Shaping a Minibinder to a Bacterial DUF1465 Family Protein

The surface covered on this target, a bacterial DUF1465 family protein, is mostly helical. It is rich in methionine, leucine, alanine and threonine, and also takes in several arginines and some loop residues, a few of them acidic.

Target sequence: MPDNIPTTADATLDRAYEEAMEMLIDARDFAKEQREASSQLESDQRLRLSQYTMQVTARLTQIMAWLMANKAVATGELPPETLADDTYALPETGSIAGEDAEWLEKEQADRDIIPDRLSNLMDRSRALYQRISRLDQQARKAG

Starting binder, 63 residues: MTPERFFRVLGEIVDPLADQLTDEERRAFRRPARVALRLYSLVPFPGDDGLEKVVRRIAEFVA

The two are predicted to dock like this:
């Protein structure tokens, strides 16, 4: 008899989903608060914060797509062939279009002007991406 | 895990920024946008005008 309690694999996917959603909601709230703040940021600083917010958003979007596709396959809603599509791949390097070594050096140099809240989101989203990317790479080698 | 929740929050980040992004920012979001659109097409969603609006906004990044 199928049991109503999620399997260990399902619970792992659900927990990663909630972690990613928490970060995405925090990013939304941060962006809204920055836009509504009475203080006047220089336009260059505002552009850079927007760039990093979109980077976090892009990373989480790719993570979410991977999680949802994997969940749908695990539950039988979609065939396993769905995951062979490169659309859902999470490569370890060049994880987001436009993110290369030069971009990462710029990011590191900008850390002094990035508010702690956004810097934390950047670090946490990268860590989650790397964790999920390792799972993706393991699954592709096994299949 | 609810795809609707993800798309609604994503839309709330992207919608205010859609007309203000530089070409570089748009290019950086093209692949994530394509991935989100593919997910929307594969998973059943309720027929919701709000979600369709978010999806159309996201589709602008891929065009």
């Amino acid at each position: 008899m199928p049991d109503n309690i999620p399997t260990t694999a399902d619970a792992t996917l659900d927990r990663a989903y909630e972690e990613a959603m928490e970060m995405l909601i925090d990013a939304r709230d941060f962006a809204k608060e920055q836009r509504e703040a009475s203080s006047q940021l220089e336009s260059d600083q505002r552009l850079r914060l927007s760039q990093y917010t979109m980077q976090v958003t892009a990373r989480l979007t790719q993570i979410m797509a991977w999680l949802m596709a994997n969940k749908a396959v695990a539950t039988g809603e979609l065939p396993p062939e769905t995951l062979a599509d490169d659309t859902y791949a999470l490569p370890e390097t060049g994880s987001i279009a436009g993110e290369d070594a030069e971009w990462l050096e710029k990011e590191q140099a900008d850390r002094d002007i990035i508010p702690d809240r956004l810097s934390n989101l950047m670090d946490r989203s990268r860590a989650l991406y790397q964790r999920i990317s390792r799972l993706d790479q393991q699954a592709r080698k096994a299949g | 895990m609810t795809p609707e929740r993800f798309f609604r929050v994503l839309g709330e980040i992207v919608d205010p920024l859609a007309d203000q992004l530089t070409d570089e920012e748009r290019r950086a979001f093209r692949r994530p946008a394509r991935v989100a659109l593919r997910l929307y097409s594969l998973v059943p969603f309720p027929g919701d005008d709000g979600l369709e609006k978010v999806v159309r906004r996201i589709a602008e990044f891929v065009a």

The binder meets this surface mainly through the first two of its three helices. All structures and outcomes here are computed predictions, plausible but untested by experiment. Each step makes substitutions in the best design so far and is compared with it.

Judge the A28P variant: does predicted binding drop? No, it climbs. In the binder's second helix, Ala28 only grazes target Ile96, whereas proline rests against target Ala97. Its ring may offer that loop more nonpolar surface, though contacts also shift elsewhere, with binder Phe7 reaching target Met68 and binder Phe29 reaching target Thr61. A28P is carried forward.

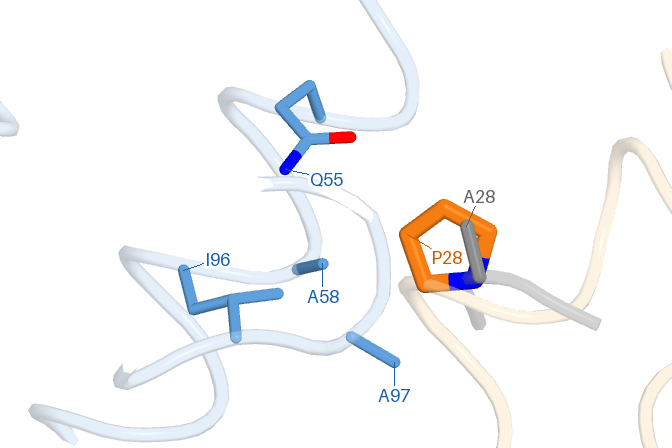
A28P, with the old side chain in gray, the new one in orange, and target Gln55, Ala58, Ile96 and Ala97 in blue. These views use one predicted model apiece and draw its polar contacts as dashes; the text counts only contacts that most of the models share.

If we swap in Y40F, does the binder hold on any differently? Yes, its predicted hold loosens. Neither ring at this second-helix position makes a lasting contact with the target, so direct contacts do not explain the result. Binder Phe29 loses target Thr57 and Thr61, which suggests an indirect effect of removing the hydroxyl. Tyrosine stays.

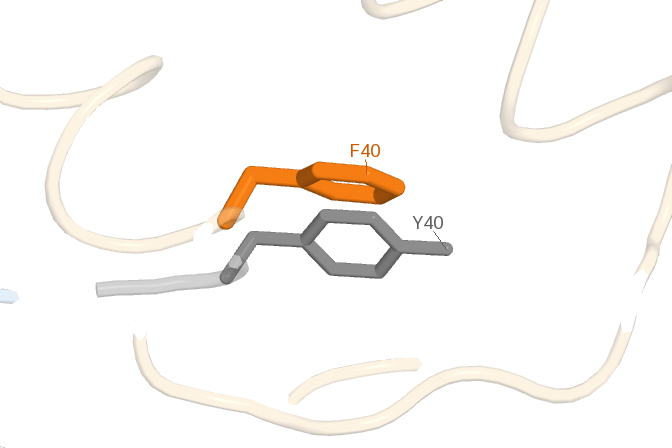
Y40F, with no target residue near enough to draw.

Verdict on T2S? Neutral, by prediction. In the binder's opening loop, Thr2 makes two hydrogen bonds to target Tyr17, and serine retains only the one from the backbone. That bond needs no particular side chain and may be the one that matters. Threonine stays.

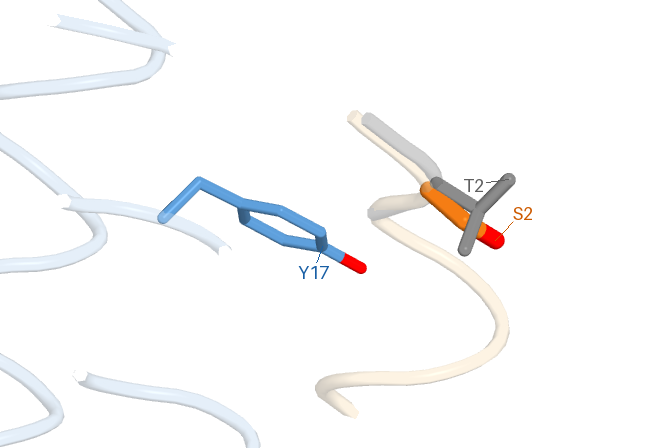
T2S beside target Tyr17.

What's the binding outcome of L10F with R31G? A large predicted reduction. In the first helix, phenylalanine leans on target Thr57, which leucine only brushed. In the second, glycine gives up arginine's hydrogen bond to the backbone of target Thr87. Binder Phe6 and Phe7 also lose target Met68. Crowding by the ring or a helix loosened by glycine could be responsible, and neither is kept.

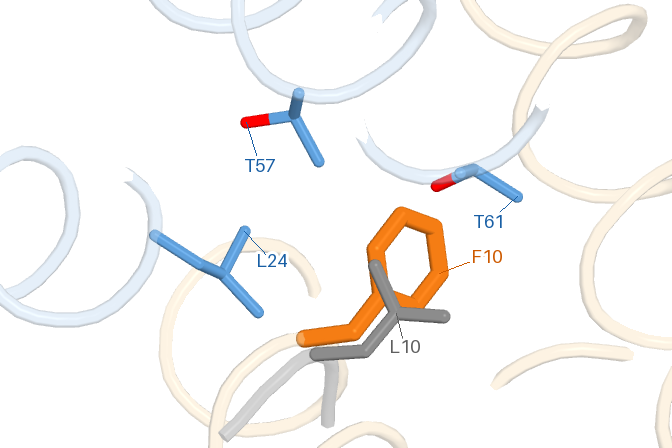
L10F with target Leu24, Thr57 and Thr61.

Suppose F6L, R27H, V35L and A36F were introduced. What would happen to binding? It would probably weaken sharply. Binder Phe6, in the first helix, nestles among target Met21, Leu24, Thr61, Met64 and Met68, of which leucine reaches only Met64. In the second helix, Leu35 trades target Thr87 for Gln62 and Ala65, while binder positions 27 and 36 make little or no contact. An underfilled pocket is a plausible cause, though not an isolated one. The set is dropped.

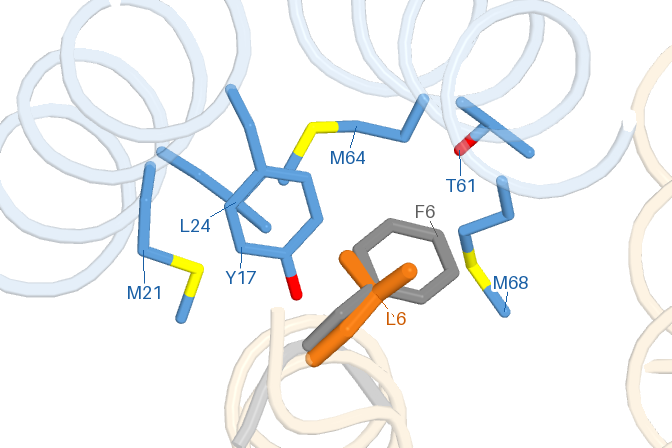
F6L among target Tyr17, Met21, Leu24, Thr61, Met64 and Met68.

Judge P32E: does predicted binding drop? Yes, it drops. Binder Pro32, in the second helix, sits against target Ala58, Thr61 and Gln62. Glutamate exchanges Thr61 for target Ile96 and hydrogen-bonds to the backbone of target Ala97. The new bond may not repay the cost of partly burying a charge. Proline stays.

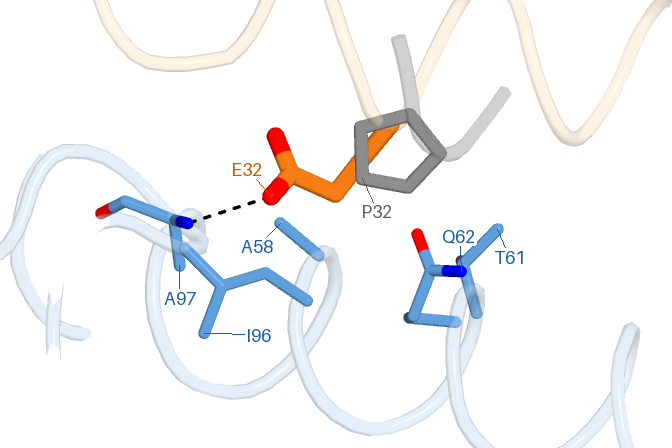
P32E with target Ala58, Thr61, Gln62, Ile96 and Ala97.

With R5E, V35R, L39I and V62A swapped in, does the binder hold on differently? Yes, it is predicted to hold far less well. Binder Arg35 bonds to the backbone of target Asp86, Thr87 and Ala89, but gives up valine's packing against Thr87 and Tyr88. One turn along, Ile39 misses target Met68 and Ala69, which leucine covered. Binder Met1 also loses most of its partners, while position 5 keeps target Met21 and position 62 remains off the interface. Lost packing seems to outweigh new hydrogen bonds, and nothing is kept.

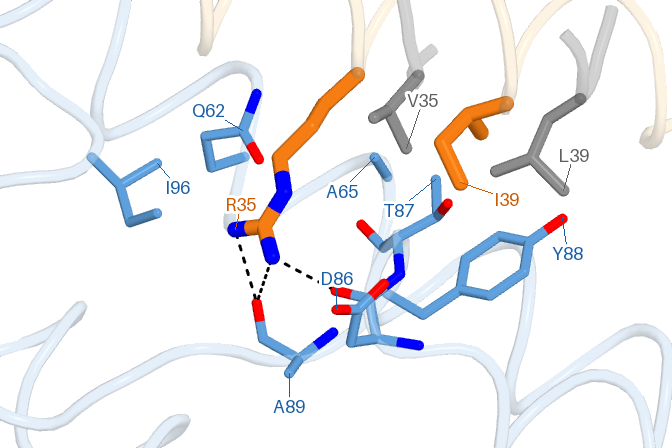
V35R and L39I with target Gln62, Ala65, Asp86, Thr87, Tyr88, Ala89 and Ile96.

Verdict on L17A with R27Q? Neutral in the prediction. Binder Leu17, in the first helix, lies against target Met54, which alanine scarcely reaches. Binder position 27 has no stable contact either way. Leucine's full bulk appears dispensable, but the pair brings no gain and is set aside.

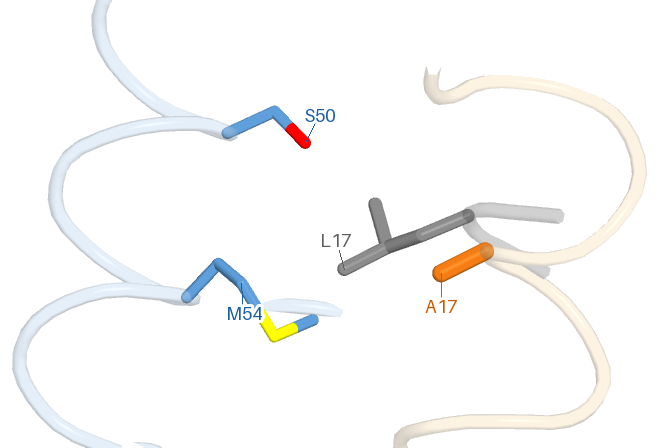
L17A near target Ser50 and Met54.

What's the binding outcome of M1R, F6Y, P16R and E25S? No meaningful predicted shift. Binder Arg1 trades methionine's packing for a salt bridge to target Glu77. Binder Tyr6 keeps the pocket contacts and adds a hydrogen bond to target Thr61, while binder Ser25 keeps a bond to target Gln51 but leaves Leu47. Late in the first helix, Arg16 reaches target Ala31 and Lys32 but brings its charge close to target Arg28. Gains and losses may cancel, and none is carried forward.

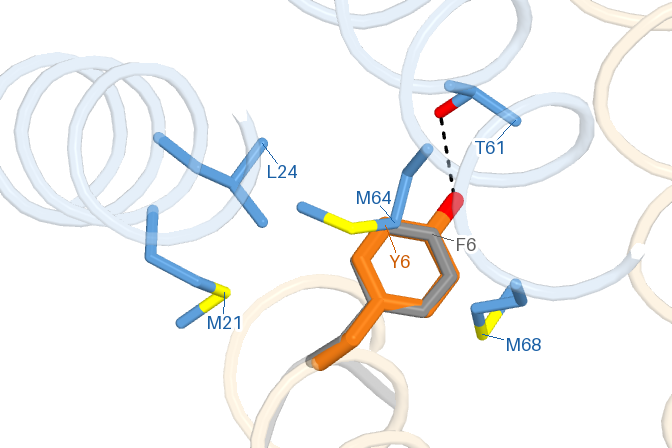
F6Y among target Met21, Leu24, Thr61, Met64 and Met68.

Suppose the binder carried F6N and Q20D. What would happen to binding? It would probably weaken. Binder Asn6 touches only Met64 in the target pocket. Near the end of the first helix, Asp20 keeps glutamine's hydrogen bond to target Ser50 and adds salt bridges to target Arg35 and Arg46. Those look favorable, so the small polar residue in a greasy pocket is the likelier cause. Both are discarded.

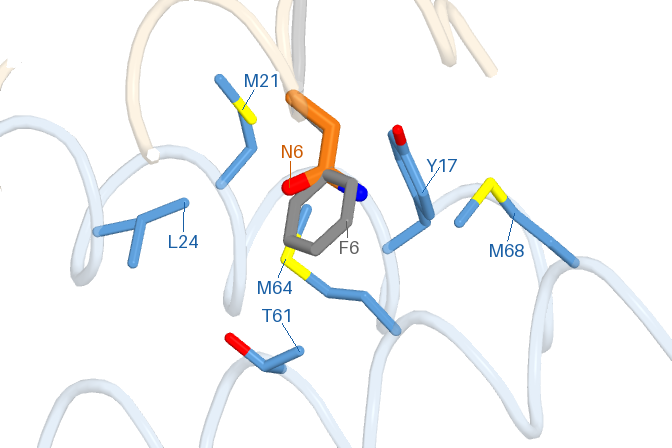
F6N with target Tyr17, Met21, Leu24, Thr61, Met64 and Met68.

Judge V9K, I13D, L21E and E25Q together: does predicted binding drop? Yes, steeply. Beforehand, binder Val9 and Ile13 cover the patch around target Leu24, binder Leu21 meets target Met54 from a loop, and binder Glu25 bonds to target Gln51. The variant cannot be placed reliably on the target, so its contacts are unknown. Putting charges at three nonpolar contact positions probably makes burial too costly. The set is dropped.

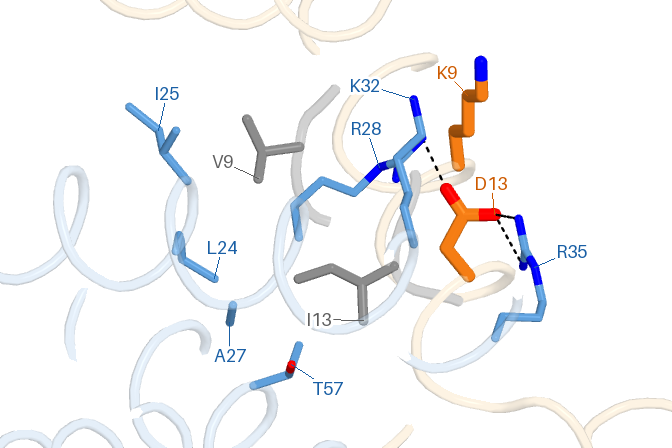
I13D and V9K with target Leu24, Ile25, Ala27, Arg28, Lys32, Arg35 and Thr57.

If we swap in F6Y and R38E, does the hold change? Yes, it is predicted to slacken. Tyrosine again fills the pocket and bonds to target Thr61. In the second helix, Arg38 skims target Thr87 and Tyr88, and glutamate skims only Thr87. These contacts explain little. Glutamate might be repelled by target Asp85 and Asp86, but a cost from tyrosine cannot be excluded. Neither is kept.

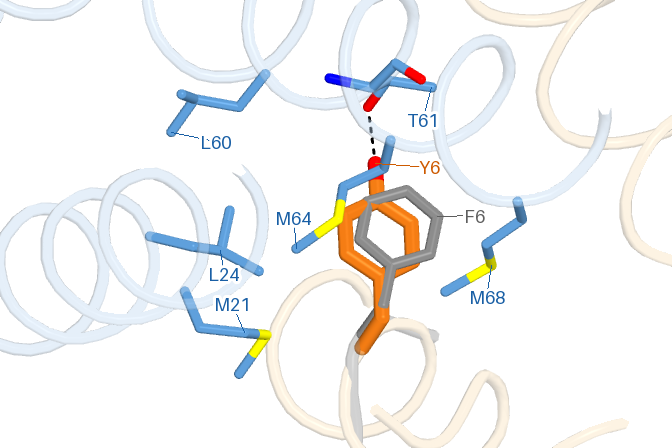
F6Y with target Met21, Leu24, Leu60, Thr61, Met64 and Met68.

Verdict on L17S? Detrimental, by prediction. Serine loses leucine's contact with target Met54 and finds no stable replacement. Since alanine was tolerated here alongside R27Q, size alone is an unlikely explanation. Serine's polarity or its weaker preference for helices may be the trouble. Leucine stays.

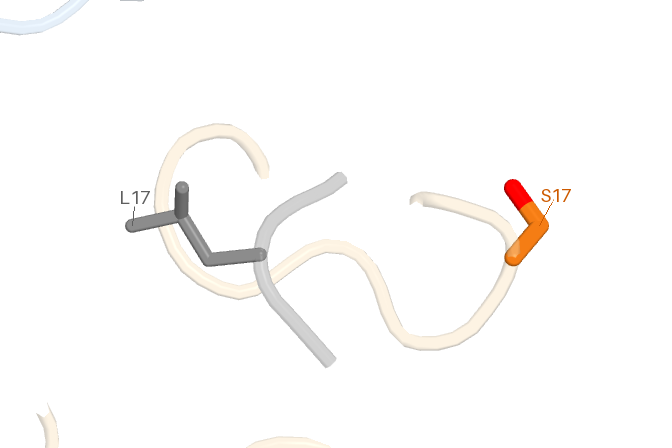
L17S, with the old binder overlaid on the new pose and no target residue near enough to draw.

What's the binding outcome of L10K with V14G? A predicted reduction. Both lie in the first helix, where position 10 only brushes the target and position 14 has no lasting contact, before or after. Yet binder Phe6 loses target Met68, and binder Met1 loses target Lys71. The original nonpolar pair may support the helix that presents these residues, and it stays.

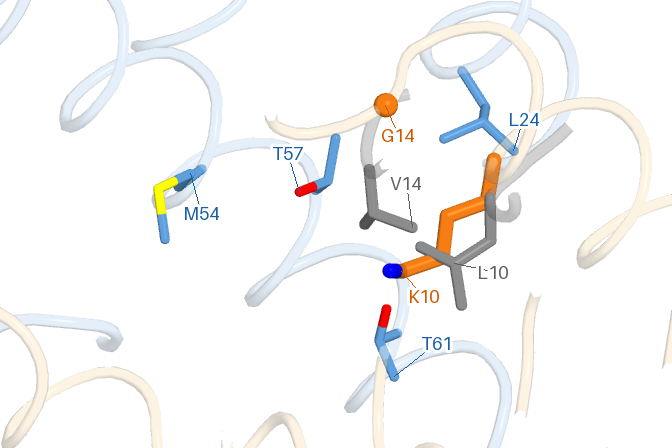
L10K and V14G with target Leu24, Met54, Thr57 and Thr61.

Suppose T2N, R34G, V35A and F45Y were introduced. What would happen to binding? It would likely improve. Binder Asn2 keeps just the backbone bond to target Tyr17, and binder Ala35 meets target Thr87 and Tyr88 as valine did. Binder position 34 remains out of contact, and the loop residue Tyr45 now grazes target Met68. The contacts give no clear reason, although alanine may fit more easily against the target loop. All four are carried forward.

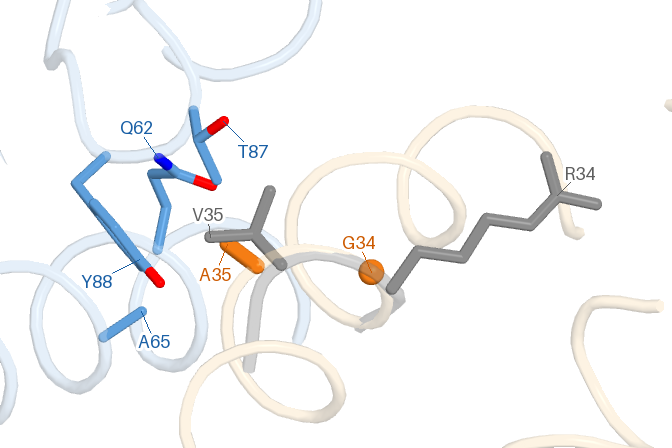
V35A and R34G with target Gln62, Ala65, Thr87 and Tyr88.

Judge R5E alone: does predicted binding drop? No, it holds steady. Both arginine and glutamate at this first-helix position rest on target Met21, probably through their carbon stems, leaving the charge unimportant. This suggests that the earlier loss involving R5E came from its companions. Arginine stays.

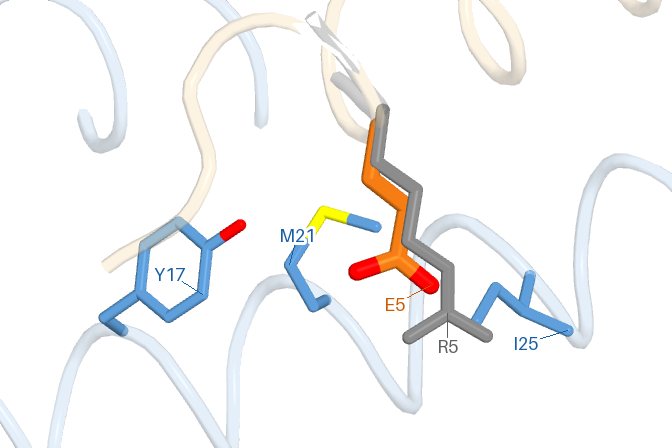
R5E near target Tyr17, Met21 and Ile25.

If we swap in F6W, V14F, R38T and L39F, does the binder hold on differently? Yes, its predicted hold is much weaker. Binder Trp6 gains target Ala65 but loses Met21 and Leu24. Binder Phe39 adds target Leu78, binder Thr38 settles on target Thr87, and binder Phe14 hardly touches anything. Elsewhere, binder Phe29 loses target Thr61. Three enlarged side chains may overfill a close-fitting interface. None is kept.

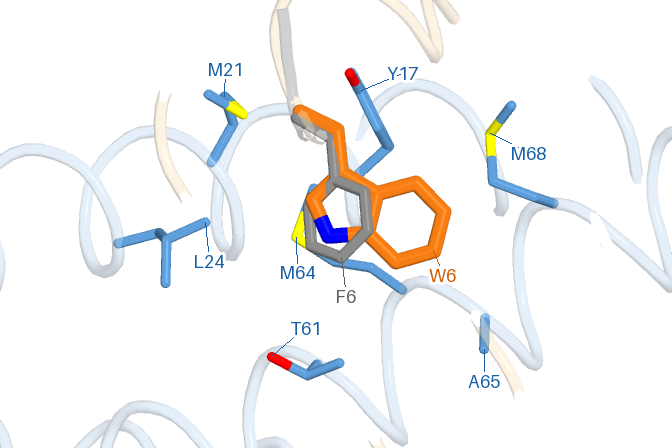
F6W among target Tyr17, Met21, Leu24, Thr61, Met64, Ala65 and Met68.

Verdict on P16L with Q20E? Beneficial, by prediction. Where proline rested on target Arg35, binder Leu16 covers target Ala31 and Lys32 and bonds to Arg35 through its backbone. Binder Glu20 exchanges a hydrogen bond to target Ser50 for a salt bridge to target Arg46, and binder Asp19 now pairs with Arg35. Added packing, a more regular first helix and complementary charges could all contribute. Both are carried forward.

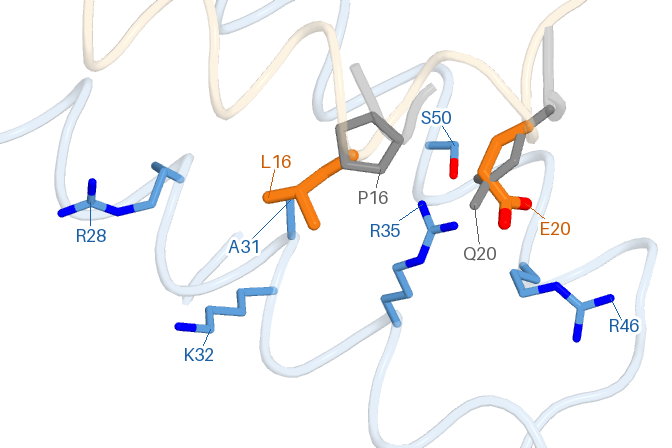
P16L and Q20E with target Arg28, Ala31, Lys32, Arg35, Arg46 and Ser50.

The best design overall combines T2N, P16L, Q20E, A28P, R34G, V35A and F45Y. It is predicted to bind far better than the start, with a confidently modelled interface.

Final binder: MNPERFFRVLGEIVDLLADELTDEERRPFRRPAGAALRLYSLVPYPGDDGLEKVVRRIAEFVA

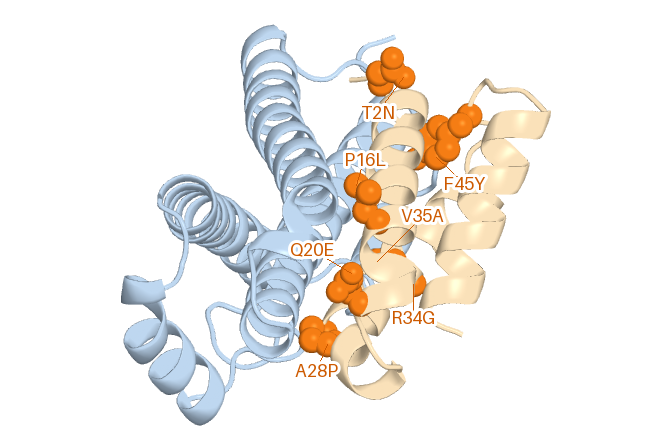
The final complex, with the target in pale blue, the binder in pale orange and side chains that differ from the start as orange spheres.

For this target, the predictions favor a snug nonpolar center. Binder Phe6 fills the pocket lined by target Met21, Leu24, Thr61, Met64 and Met68. Binder Val9 and Ile13 cover target Leu24, and binder Leu17, Leu21 and Phe29 gather around target Met54. Along the second helix, the predictions favor prolines at 28 and 32, a small residue at 35 and leucine at 39. At the edge, they favor leucine at 16 and acidic residues at 12, 19 and 20, facing target Arg28, Arg35 and Arg46 respectively. Binder positions 2 and 5 tolerate some variation. Only A28P improves the prediction in isolation, so many of these preferences are inferred from grouped substitutions and modelled contacts.

The predictions argue against charges at binder positions 9, 13, 21 and 32, serine at 17, shrinking or greatly enlarging Phe6, and added bulk at 10 or 35. They also caution against treating residues outside the interface, such as binder Tyr40, as free to change, and against giving up central packing for an extra hydrogen bond or salt bridge.